# Side-chain changes in a nanobody directed at Arabidopsis OGG1

Target, the DNA repair enzyme N-glycosylase/DNA lyase OGG1 of Arabidopsis thaliana: MKRPRPTSQPSISSTVKPPLSPPVTPILKQKLHRTGTPKWFPLKLTHTELTLPLTFPTGQTFRWKKTGAIQYSGTIGPHLVSLRQRPGDDAVSYCVHCSTSPKSAELALLDFLNAEISLAELWSDFSKKDPRFGELARHLRGARVLRQDPLECLIQFLCSSNNNIARITKMVDFVSSLGLHLGDIDGFEFHQFPSLDRLSRVSEEEFRKAGFGYRAKYITGTVNALQAKPGGGNEWLLSLRKVELQEAVAALCTLPGVGPKVAACIALFSLDQHSAIPVDTHVWQIATNYLLPDLAGAKLTPKLHGRVAEAFVSKYGEYAGWAQTLLFIAELPAQKTLLQSFSQPINKLDESAEVNETSCDTLKP

Starting binder, a 122-residue nanobody (VHH): QVQLVESGGGLVQPGGSLRLSCAASGFTFSSYEMTWVRQAPGKGPEWIATIGTAGDTMRDDSTKGRFTISRDNAKNTLYLQMTSLKPEDTALYYCAKEGYSDSSDWEPFDYRGPGTQVTVSS

Backbone model:
Amino acid sequence: MKRPRPTSQPSISSTVKPPLSPPVTPILKQKLHRTGTPKWFPLKLTHTELTLPLTFPTGQTFRWKKTGAIQYSGTIGPHLVSLRQRPGDDAVSYCVHCSTSPKSAELALLDFLNAEISLAELWSDFSKKDPRFGELARHLRGARVLRQDPLECLIQFLCSSNNNIARITKMVDFVSSLGLHLGDIDGFEFHQFPSLDRLSRVSEEEFRKAGFGYRAKYITGTVNALQAKPGGGNEWLLSLRKVELQEAVAALCTLPGVGPKVAACIALFSLDQHSAIPVDTHVWQIATNYLLPDLAGAKLTPKLHGRVAEAFVSKYGEYAGWAQTLLFIAELPAQKTLLQSFSQPINKLDESAEVNETSCDTLKP
Amino acid sequence: QVQLVESGGGLVQPGGSLRLSCAASGFTFSSYEMTWVRQAPGKGPEWIATIGTAGDTMRDDSTKGRFTISRDNAKNTLYLQMTSLKPEDTALYYCAKEGYSDSSDWEPFDYRGPGTQVTVSS
Repeated sequence: MKRPRPTSQPSISSTVKPPLSPPVTPILKQKLHRTGTPKWFPLKLTHTELTLPLTFPTGQTFRWKKTGAIQYSGTIGPHLVSLRQRPGDDAVSYCVHCSTSPKSAELALLDFLNAEISLAELWSDFSKKDPRFGELARHLRGARVLRQDPLECLIQFLCSSNNNIARITKMVDFVSSLGLHLGDIDGFEFHQFPSLDRLSRVSEEEFRKAGFGYRAKYITGTVNALQAKPGGGNEWLLSLRKVELQEAVAALCTLPGVGPKVAACIALFSLDQHSAIPVDTHVWQIATNYLLPDLAGAKLTPKLHGRVAEAFVSKYGEYAGWAQTLLFIAELPAQKTLLQSFSQPINKLDESAEVNETSCDTLKP
Repeated sequence: QVQLVESGGGLVQPGGSLRLSCAASGFTFSSYEMTWVRQAPGKGPEWIATIGTAGDTMRDDSTKGRFTISRDNAKNTLYLQMTSLKPEDTALYYCAKEGYSDSSDWEPFDYRGPGTQVTVSS
């Protein structure tokens, strides 16, 4: 692989003997370059590897905005970027509105998109293991799992408990406003996500006055706990990419407001834990429909969380979290209506589609 | 056991005002965040505002400050004061009880009342 490795970060290994100053992160003294007239460049990701409406407005991030009919915009560290998918174009296009450099913005974007992971290879494997997955995947190509910054992901999902997407988004917008303003697109303000130090200067009362409710104490408590981590809270979070899933989840659950579901979200969407399964009542219903039909009608209990996660991993392997993400997206109202319009009852379609499945591979490489 | 009953809807002309009420019973009202949601025919639910236990509020920007959420814990009642009503505000308005505060709580916020219809037309 010739591509620069975006995560040659040190592991949590035995190298902590000297004061392993993670250098004080140079406070954002890097020069930012802003562009008023953006130029568009192709990404090396086709429509089958990335479909913007199946990736961004699906509950894995709350910091990306639809900024045009075919355009989404968001920030990755100090970089403000837009993505668009024009009908008829093979590749997704991007542009950079603000960055430390165009090259670093492109590298950060590819890392954020998990671009080294082939959806085509994963979905071929999932489809062999589950023909029903194959039928859904034909209609919902390019539902990608993002690789978010761990702190940014953690704070977003602390906002998510017992909450709806619109309210979560407004809370995340407030938190984002604490960071450096990078630009405005389509009437939306975009900010670099605030540093841990910046977050530490916001009191629980300030979060409560902003409408966070009880989540205010979880955010301030978690920020304090991260600031107390040896080597710094960001480095501690990043180190969880290099441990086993169960260790990562246990570590995350020591943080205020982080239970098993929130920990699995952070693990899947920011810590390279591709087998993590965020189990809630919606995922429970998907599991009983697809994997555990004998448990249909039973109530979800903490013991059954583990069984749901095991069922997904047993069925789909080490990337089970990516498979679960597609199954979740297929149940969203917009996609559910679309899928019903394409198919008769699944049982009928499965019987007749077996011949078509064999011939579909000849239409695409 | 949990009951939420909305009232105060009706037909109103553009520019008019309404105050919606939601009577709550079957739970300790003062201990829960409360929310107003609306749903127009053929559209998905739209969050309007939430009020916390200490009276802290968050509102969707789409109403541009025309709607104000409030609560009276002594009367177990949630309110939505609506002003400068527009035809696009026509919808079924319902209140909802948020779940308990634990992040590991698997009860989603989906207990709601039957709603009260607001129709804005000339």

All structures and binding changes described here are computed predictions, not measurements. Numbering runs sequentially along each chain, without an antibody scheme. Changes are always in the binder, and their contact partners belong to the target.

At the starting site, binder Glu33 forms salt bridges with target Arg167 and Arg215, Glu98 with Arg167, and Asp61 with Lys170. Binder Trp47, Thr50 and Met58 cover the target surface around Arg167 and Lys170. From the binder's CDR3 loop, Ser101 meets target Tyr214, and Trp106 meets Lys261, Asp280 and His305.

## Arg59Tyr and Ser104Gly

Arg59 in CDR2 grazes target Lys170, and Ser104 in CDR3 grazes Gly259 and Pro260. Predicted binding after both changes is worse than that of the starting design, which remains the lead. The binder repositions, with Tyr59 still marginal and Gly104 out of contact. Binder Lys64 approaches target Lys170, so charge repulsion may contribute.

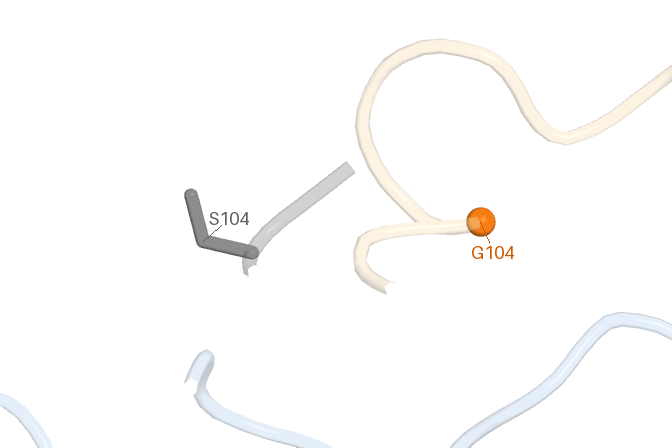
Ser104Gly, with the old binder laid onto the new pose, shows the old residue in gray and the new in orange, with no target residue (blue elsewhere) near enough to draw. Dashes in these pictures mark polar contacts in a single prediction; a bond that most other predictions lack is treated as absent in the text.

## Ser103Phe

Ser103 in CDR3 lightly contacts target Ser161, Tyr218, Val258 and Gly259. Ser103Phe yields a candidate predicted to grip about as firmly as the current lead, and it is set aside. The ring rests against Tyr218 and Gly257 through Gly259, but in the altered pose this extra contact apparently brings no net gain.

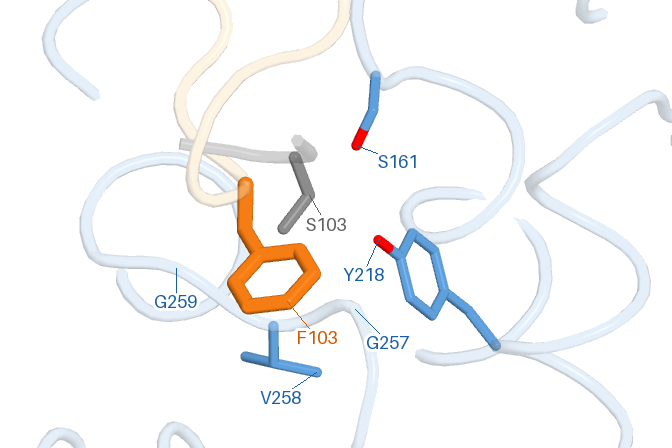
Ser103Phe is shown with target Ser161, Tyr218 and Gly257 through Gly259.

## Arg59Tyr, Ser103Phe and Phe109Tyr

Arg59 and Ser103 make the light contacts described above, and Phe109 in CDR3 brushes target Asn162. The combination is classed as affinity-enhancing in the prediction and becomes the current lead. In a shifted pose, the Tyr59 backbone hydrogen-bonds to Lys170, Phe103 lies against Pro302, and Tyr109 hydrogen-bonds to Asn164. The added hydroxyl at 109 may suit this polar loop, although its effect is not isolated.

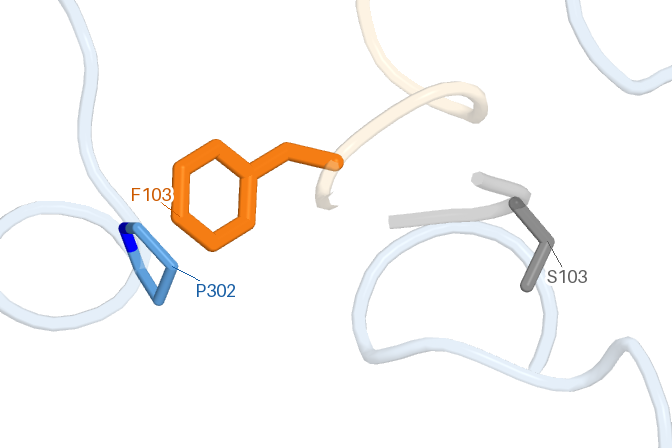
Ser103Phe is shown beside target Pro302, with the old binder laid onto the new pose.

## Thr63Val and Tyr100His

Framework Thr63 has no stable partner, and Tyr100 in CDR3 skims target Asn162. This variant is expected to bind more weakly than the current lead and is dropped. The binder moves and the His100 backbone gains a hydrogen bond to Asn162, so the contacts do not explain the decline.

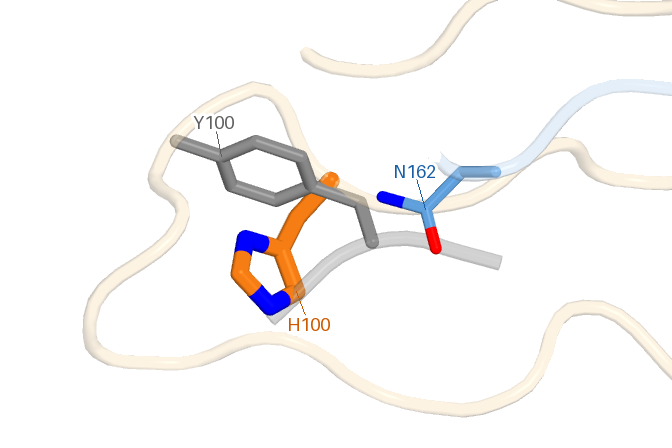
Tyr100His is shown with target Asn162.

## Glu107Thr

Glu107 in CDR3 only just reaches target Thr281. With Glu107Thr, predicted affinity is roughly conserved, and the lead stands. Thr107 hydrogen-bonds to Asn162 as the binder resettles, perhaps exchanging one arrangement for an equivalent one.

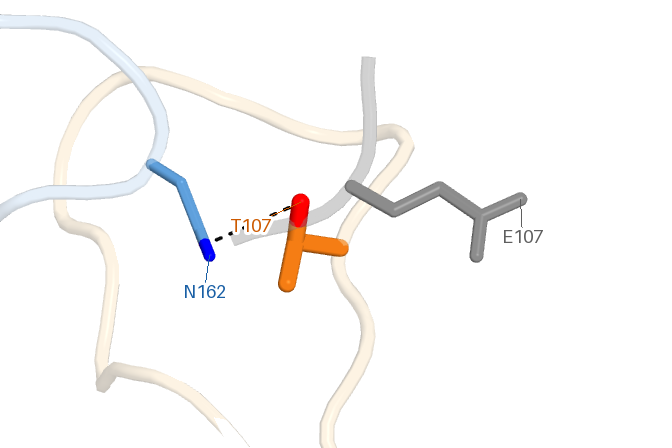
Glu107Thr is shown near target Asn162, with the old binder laid onto the new pose.

## Thr63Val, Glu98Gln and Ser104Gly

Thr63 is off the interface, Glu98 now grazes target Asn162, and Ser104 grazes Ser161 and Asn162. Modelled binding after these changes is better than that of the current lead, and all three are kept. In the new pose, Gln98 hydrogen-bonds to the Asn162 backbone and the Gly104 backbone to Lys261, while Val63 stays clear. Unlike glutamate, glutamine can donate a hydrogen bond to a backbone carbonyl, which may be part of the gain.

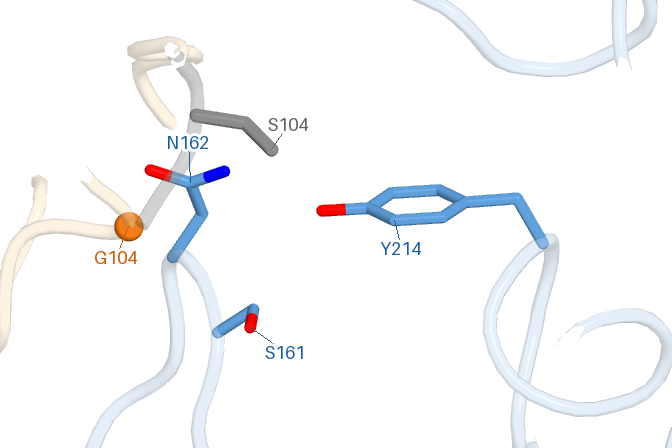
Ser104Gly is shown with target Ser161, Asn162 and Tyr214.

## Gln98Glu, Trp106Tyr and Tyr109Phe

Gln98 bonds to target Asn162 and Tyr109 to Asn164, while Trp106 now sits among Thr58, Gly59, Ile165 and Phe328. These changes yield a candidate predicted to grip less firmly than the current lead, and it is discarded. Tyr106 occupies much the same pocket, but Glu98 switches to Asn164 and Phe109 disengages. A looser hold on the target's asparagine loop is a plausible cause.

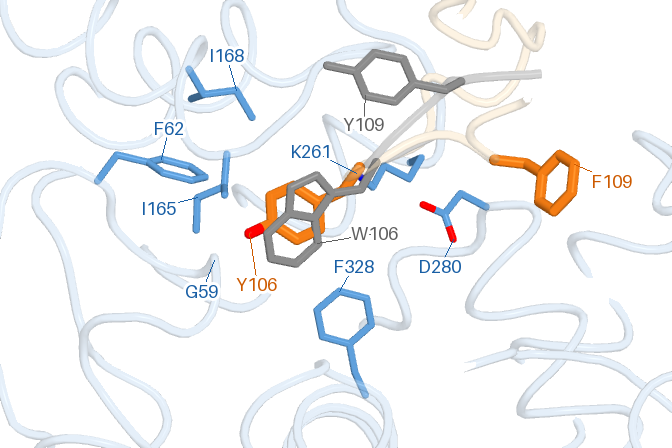
Trp106Tyr and Tyr109Phe are shown with target residues including Phe62, Ile165, Ile168 and Phe328.

## Ser31Phe, Tyr32Glu and Asp105Ile

Ser31 and Tyr32 in CDR1 make no lasting contact. Asp105 in CDR3 hydrogen-bonds to target Asn162 and Thr281, close to the like-charged Asp280. The set is classed as affinity-reducing in the prediction and is not kept. The CDR1 positions remain unengaged, while Ile105 moves to Phe62, Ser160 and Ile165 in an altered pose. Binder Gln98 and Ser101 lose their bonds to Asn162, which may outweigh the new hydrophobic contact.

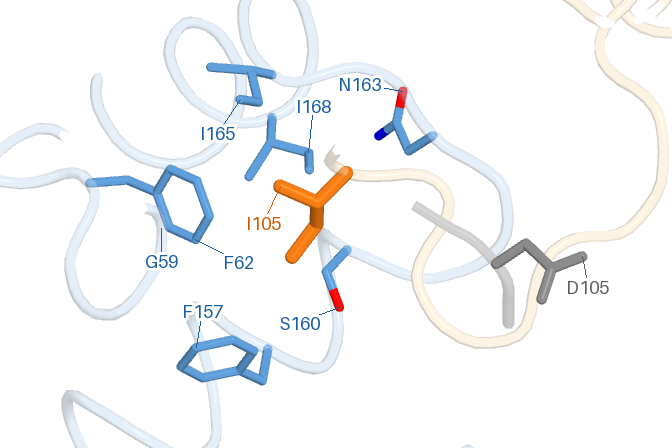
Asp105Ile is shown near target Phe62, Ser160, Asn163 and Ile165, with the old binder laid onto the new pose.

## Ser101His, Asp102Gln, Phe103Met, Gly104Trp and Pro108Ser

Within CDR3, Ser101 and Pro108 contact target Asn162, Asp102 is free, Phe103 lies against Asp280 and the Pro302 region, and Gly104 bonds to Lys261. This variant is expected to show weaker binding than the current lead, which is retained. Met103 moves toward Cys265 and Phe269, Trp104 reaches Phe328, and Ser108 loses contact. Despite much new packing, binder Gln98 and Asp105 give up their bonds to Asn162, again suggesting that this network matters.

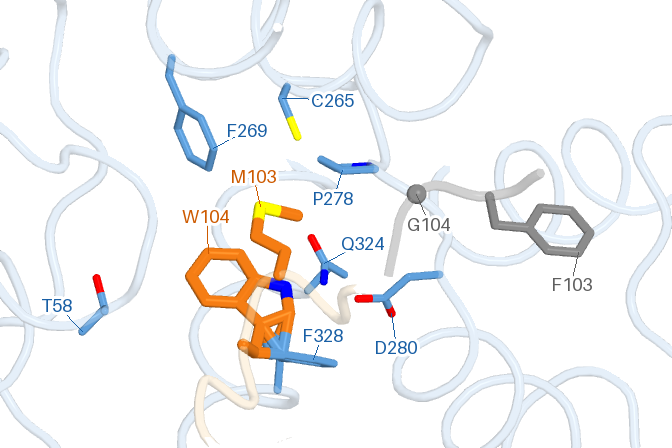
Phe103Met and Gly104Trp are shown near target Cys265, Phe269 and Phe328, with the old binder laid onto the new pose.

## Lys97Arg, Tyr100His, Gly104Ser, Trp106Tyr and Tyr109Phe

Lys97 in CDR3 has no partner. Tyr100 contacts target Tyr214, Gly104 bonds to Lys261, Trp106 occupies the Ile165 and Phe328 pocket, and Tyr109 bonds to Asn164. Introduced together, the changes improve predicted affinity, and this candidate becomes the current lead.

Ser104 adds contact with Ser161, Tyr106 stays in the pocket, and Phe109 rests on Asn164, while Arg97 and His100 make little or no contact. No single change can be credited. Trp106Tyr and Tyr109Phe fared worse alongside Gln98Glu, which hints that retaining Gln98 helps.

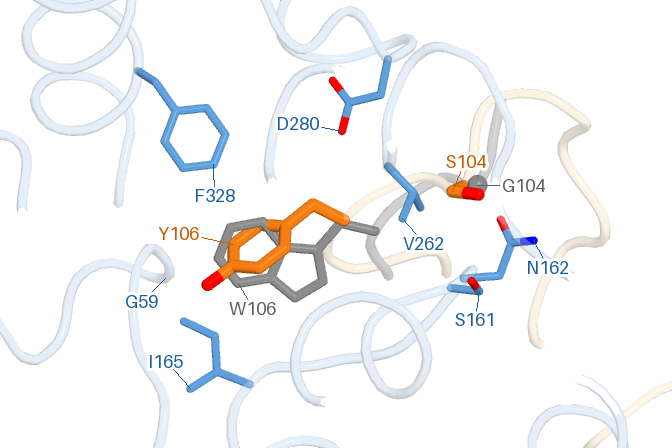
Trp106Tyr and Gly104Ser are shown with target residues including Ser161, Ile165, Asp280 and Phe328.

## Thr35Asn, Val63Thr and Ser104Gly

Thr35 in CDR1 and Val63 lack stable contacts, whereas Ser104 touches target Ser161 and Lys261. Computed binding after these changes is worse than that of the current lead, so none is kept. Asn35 brushes Asn164, and Gly104 retains only the Lys261 bond. As the binder shifts, its Phe103 leaves Asp280 and Leu300 and its Asp105 loses a bond to Thr281, suggesting a less well seated CDR3.

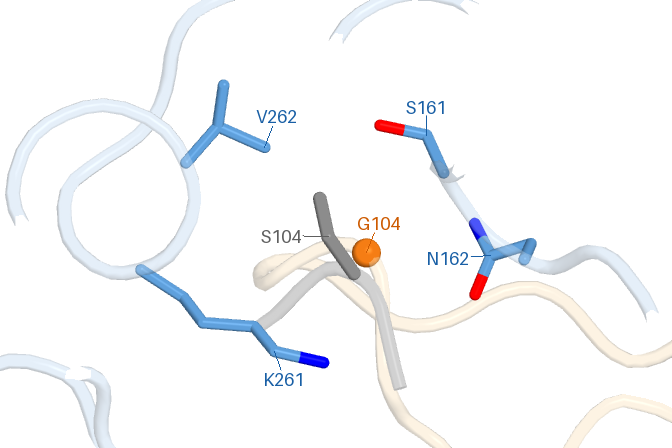
Ser104Gly is shown with target Ser161, Asn162, Lys261 and Val262.

## Tyr106Phe

Tyr106 lies against target Ile165 and Phe328, with backbone hydrogen bonds to Asp280 and His282. Tyr106Phe yields a binder predicted to grip more firmly than the current lead, and it is carried forward. Phe106 gives up those bonds but adds contacts with Gly59, Phe62 and Ile168, while binder Ser104 bonds to Asn162 and Phe103 to Thr281. Only a hydroxyl is removed, so this largely hydrophobic pocket probably prefers a fully nonpolar ring.

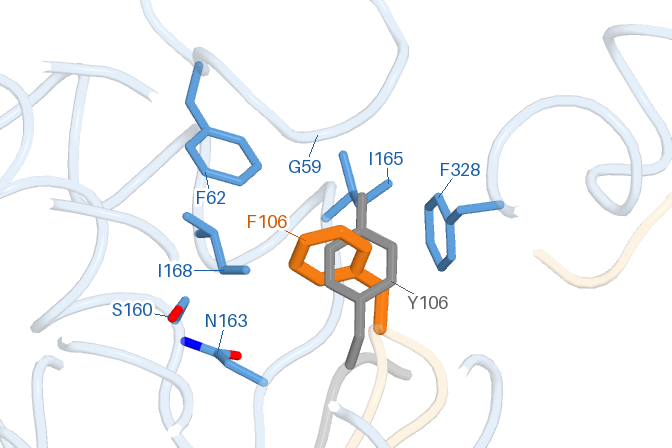
Tyr106Phe is shown with target residues including Gly59, Phe62, Ile165, Ile168 and Phe328.

## Gly52Thr and Ser104Gly

Gly52 in CDR2 is unengaged, and Ser104 hydrogen-bonds to target Asn162 and Lys261. The pair is classed as roughly affinity-neutral in the prediction and is not adopted. Thr52 meets Gly211 and Gly213, possibly offsetting the Asn162 bonds that Gly104 loses.

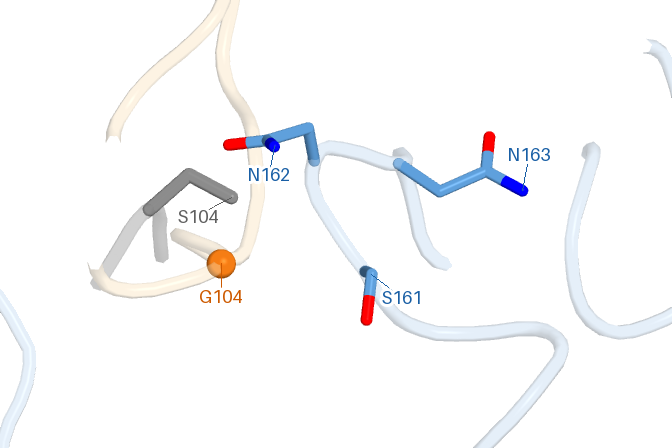
Ser104Gly is shown with target Ser161, Asn162 and Asn163.

## Asp102Glu and Ser104Gly

Asp102 skims target Lys261, and Ser104 holds Asn162. The variant is expected to bind more weakly than the current lead and is dropped. Glu102 hardly reaches Pro302, so it probably offers nothing to replace the serine's lost bonds.

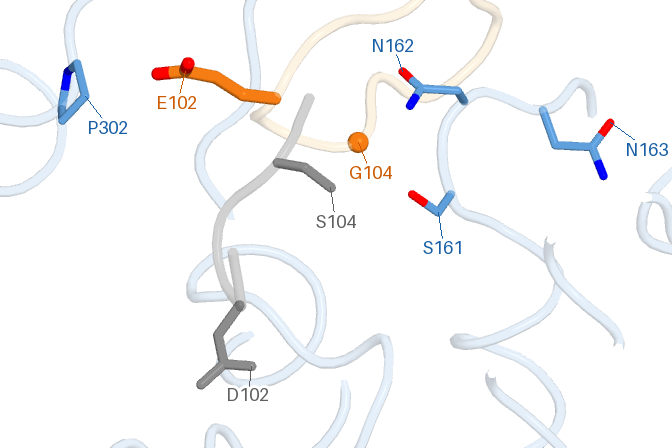
Ser104Gly and Asp102Glu are shown with target Ser161, Asn162, Asn163 and Pro302.

## Asp56Trp

Asp56 in CDR2 hydrogen-bonds to the backbone of target Gly213. With Asp56Trp, predicted affinity is severely compromised, and the lead stands. Trp56 lies against Arg167, Gly211 and Gly213 without that bond, and binder Met58 loses contact with Lys170. The bond also disappears in the neutral Gly52Thr and Ser104Gly candidate, so added bulk or lost negative charge beside this basic patch is a likelier cause.

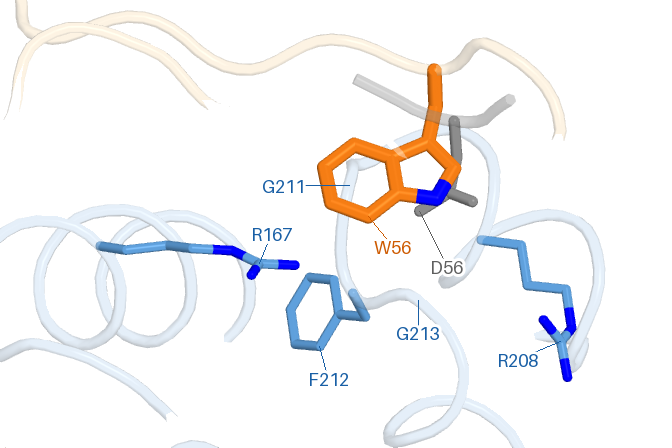
Asp56Trp is shown with target Arg167, Arg208 and Gly211 through Gly213.

## Gly52Thr and Tyr111Val

Neither Gly52 nor Tyr111, at the end of CDR3, contacts the target consistently. Predicted binding after these changes is on par with that of the current lead, which stays. Val111 grazes Leu363, and Thr52 again meets Gly211 and Gly213. Binder Asp56 loses its Gly213 bond, so gains and losses may cancel.

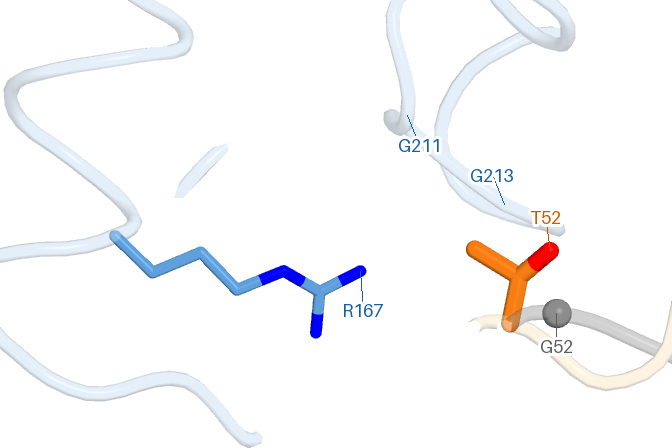
Gly52Thr is shown with target Arg167, Gly211 and Gly213.

## Ser104Gly

Ser104 bonds to target Asn162 through its side chain and to Lys261 through its backbone. Ser104Gly alone yields a binder predicted to grip slightly less firmly than the current lead, and it is not kept. Only the Lys261 bond survives. The serine's benefit thus appears modest, consistent with glycine appearing in better, neutral and worse combinations.

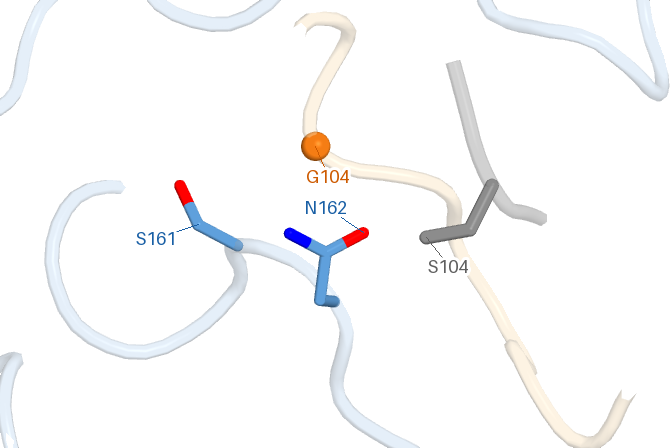
Ser104Gly is shown near target Ser161 and Asn162, with the old binder laid onto the new pose.

## The final design and what OGG1 favors

The best design is the Tyr106Phe candidate, which has a confidently modelled interface and far better predicted binding than the start. Its net changes are Arg59Tyr, Thr63Val, Lys97Arg, Glu98Gln, Tyr100His, Ser103Phe and Trp106Phe.

Final sequence: QVQLVESGGGLVQPGGSLRLSCAASGFTFSSYEMTWVRQAPGKGPEWIATIGTAGDTMYDDSVKGRFTISRDNAKNTLYLQMTSLKPEDTALYYCARQGHSDFSDFEPFDYRGPGTQVTVSS

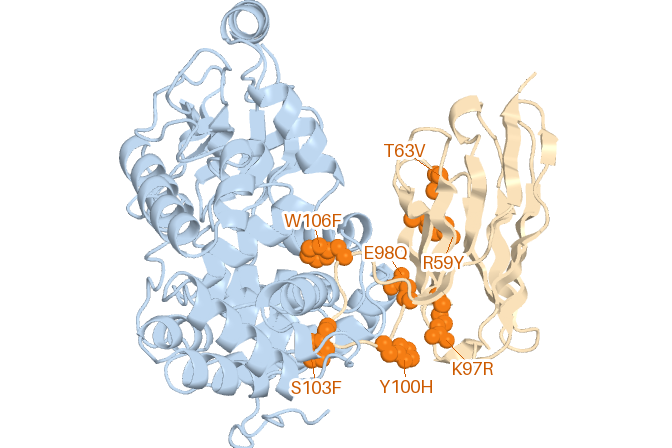
The final complex shows the target in pale blue and the binder in pale orange, with side chains that differ from the start as orange spheres.

The predictions favor a nonpolar aromatic ring at binder position 106, in the pocket lined by target Phe62, Ile165, Ile168 and Phe328. Binder Phe103 covers the Pro302 region, although its benefit is not isolated. The target loop from Asn162 to Asn164 appears to prefer neutral hydrogen-bonding partners, supplied by binder Gln98, Ser104 and the Ser101 backbone, with Pro108 resting alongside. Nearby, binder Asp105 bonds to target Thr281.

Outside CDR3, the favored design keeps acidic Glu33 and Asp61 against target Arg167, Arg215 and Lys170, the large nonpolar surfaces of Trp47 and Met58 over the same patch, and a small acidic residue at 56. The predictions argue most strongly against tryptophan at 56. They also disfavor a ring hydroxyl at 106, CDR3 changes that disrupt the bonds to target Asn162 and, mildly, glycine at 104.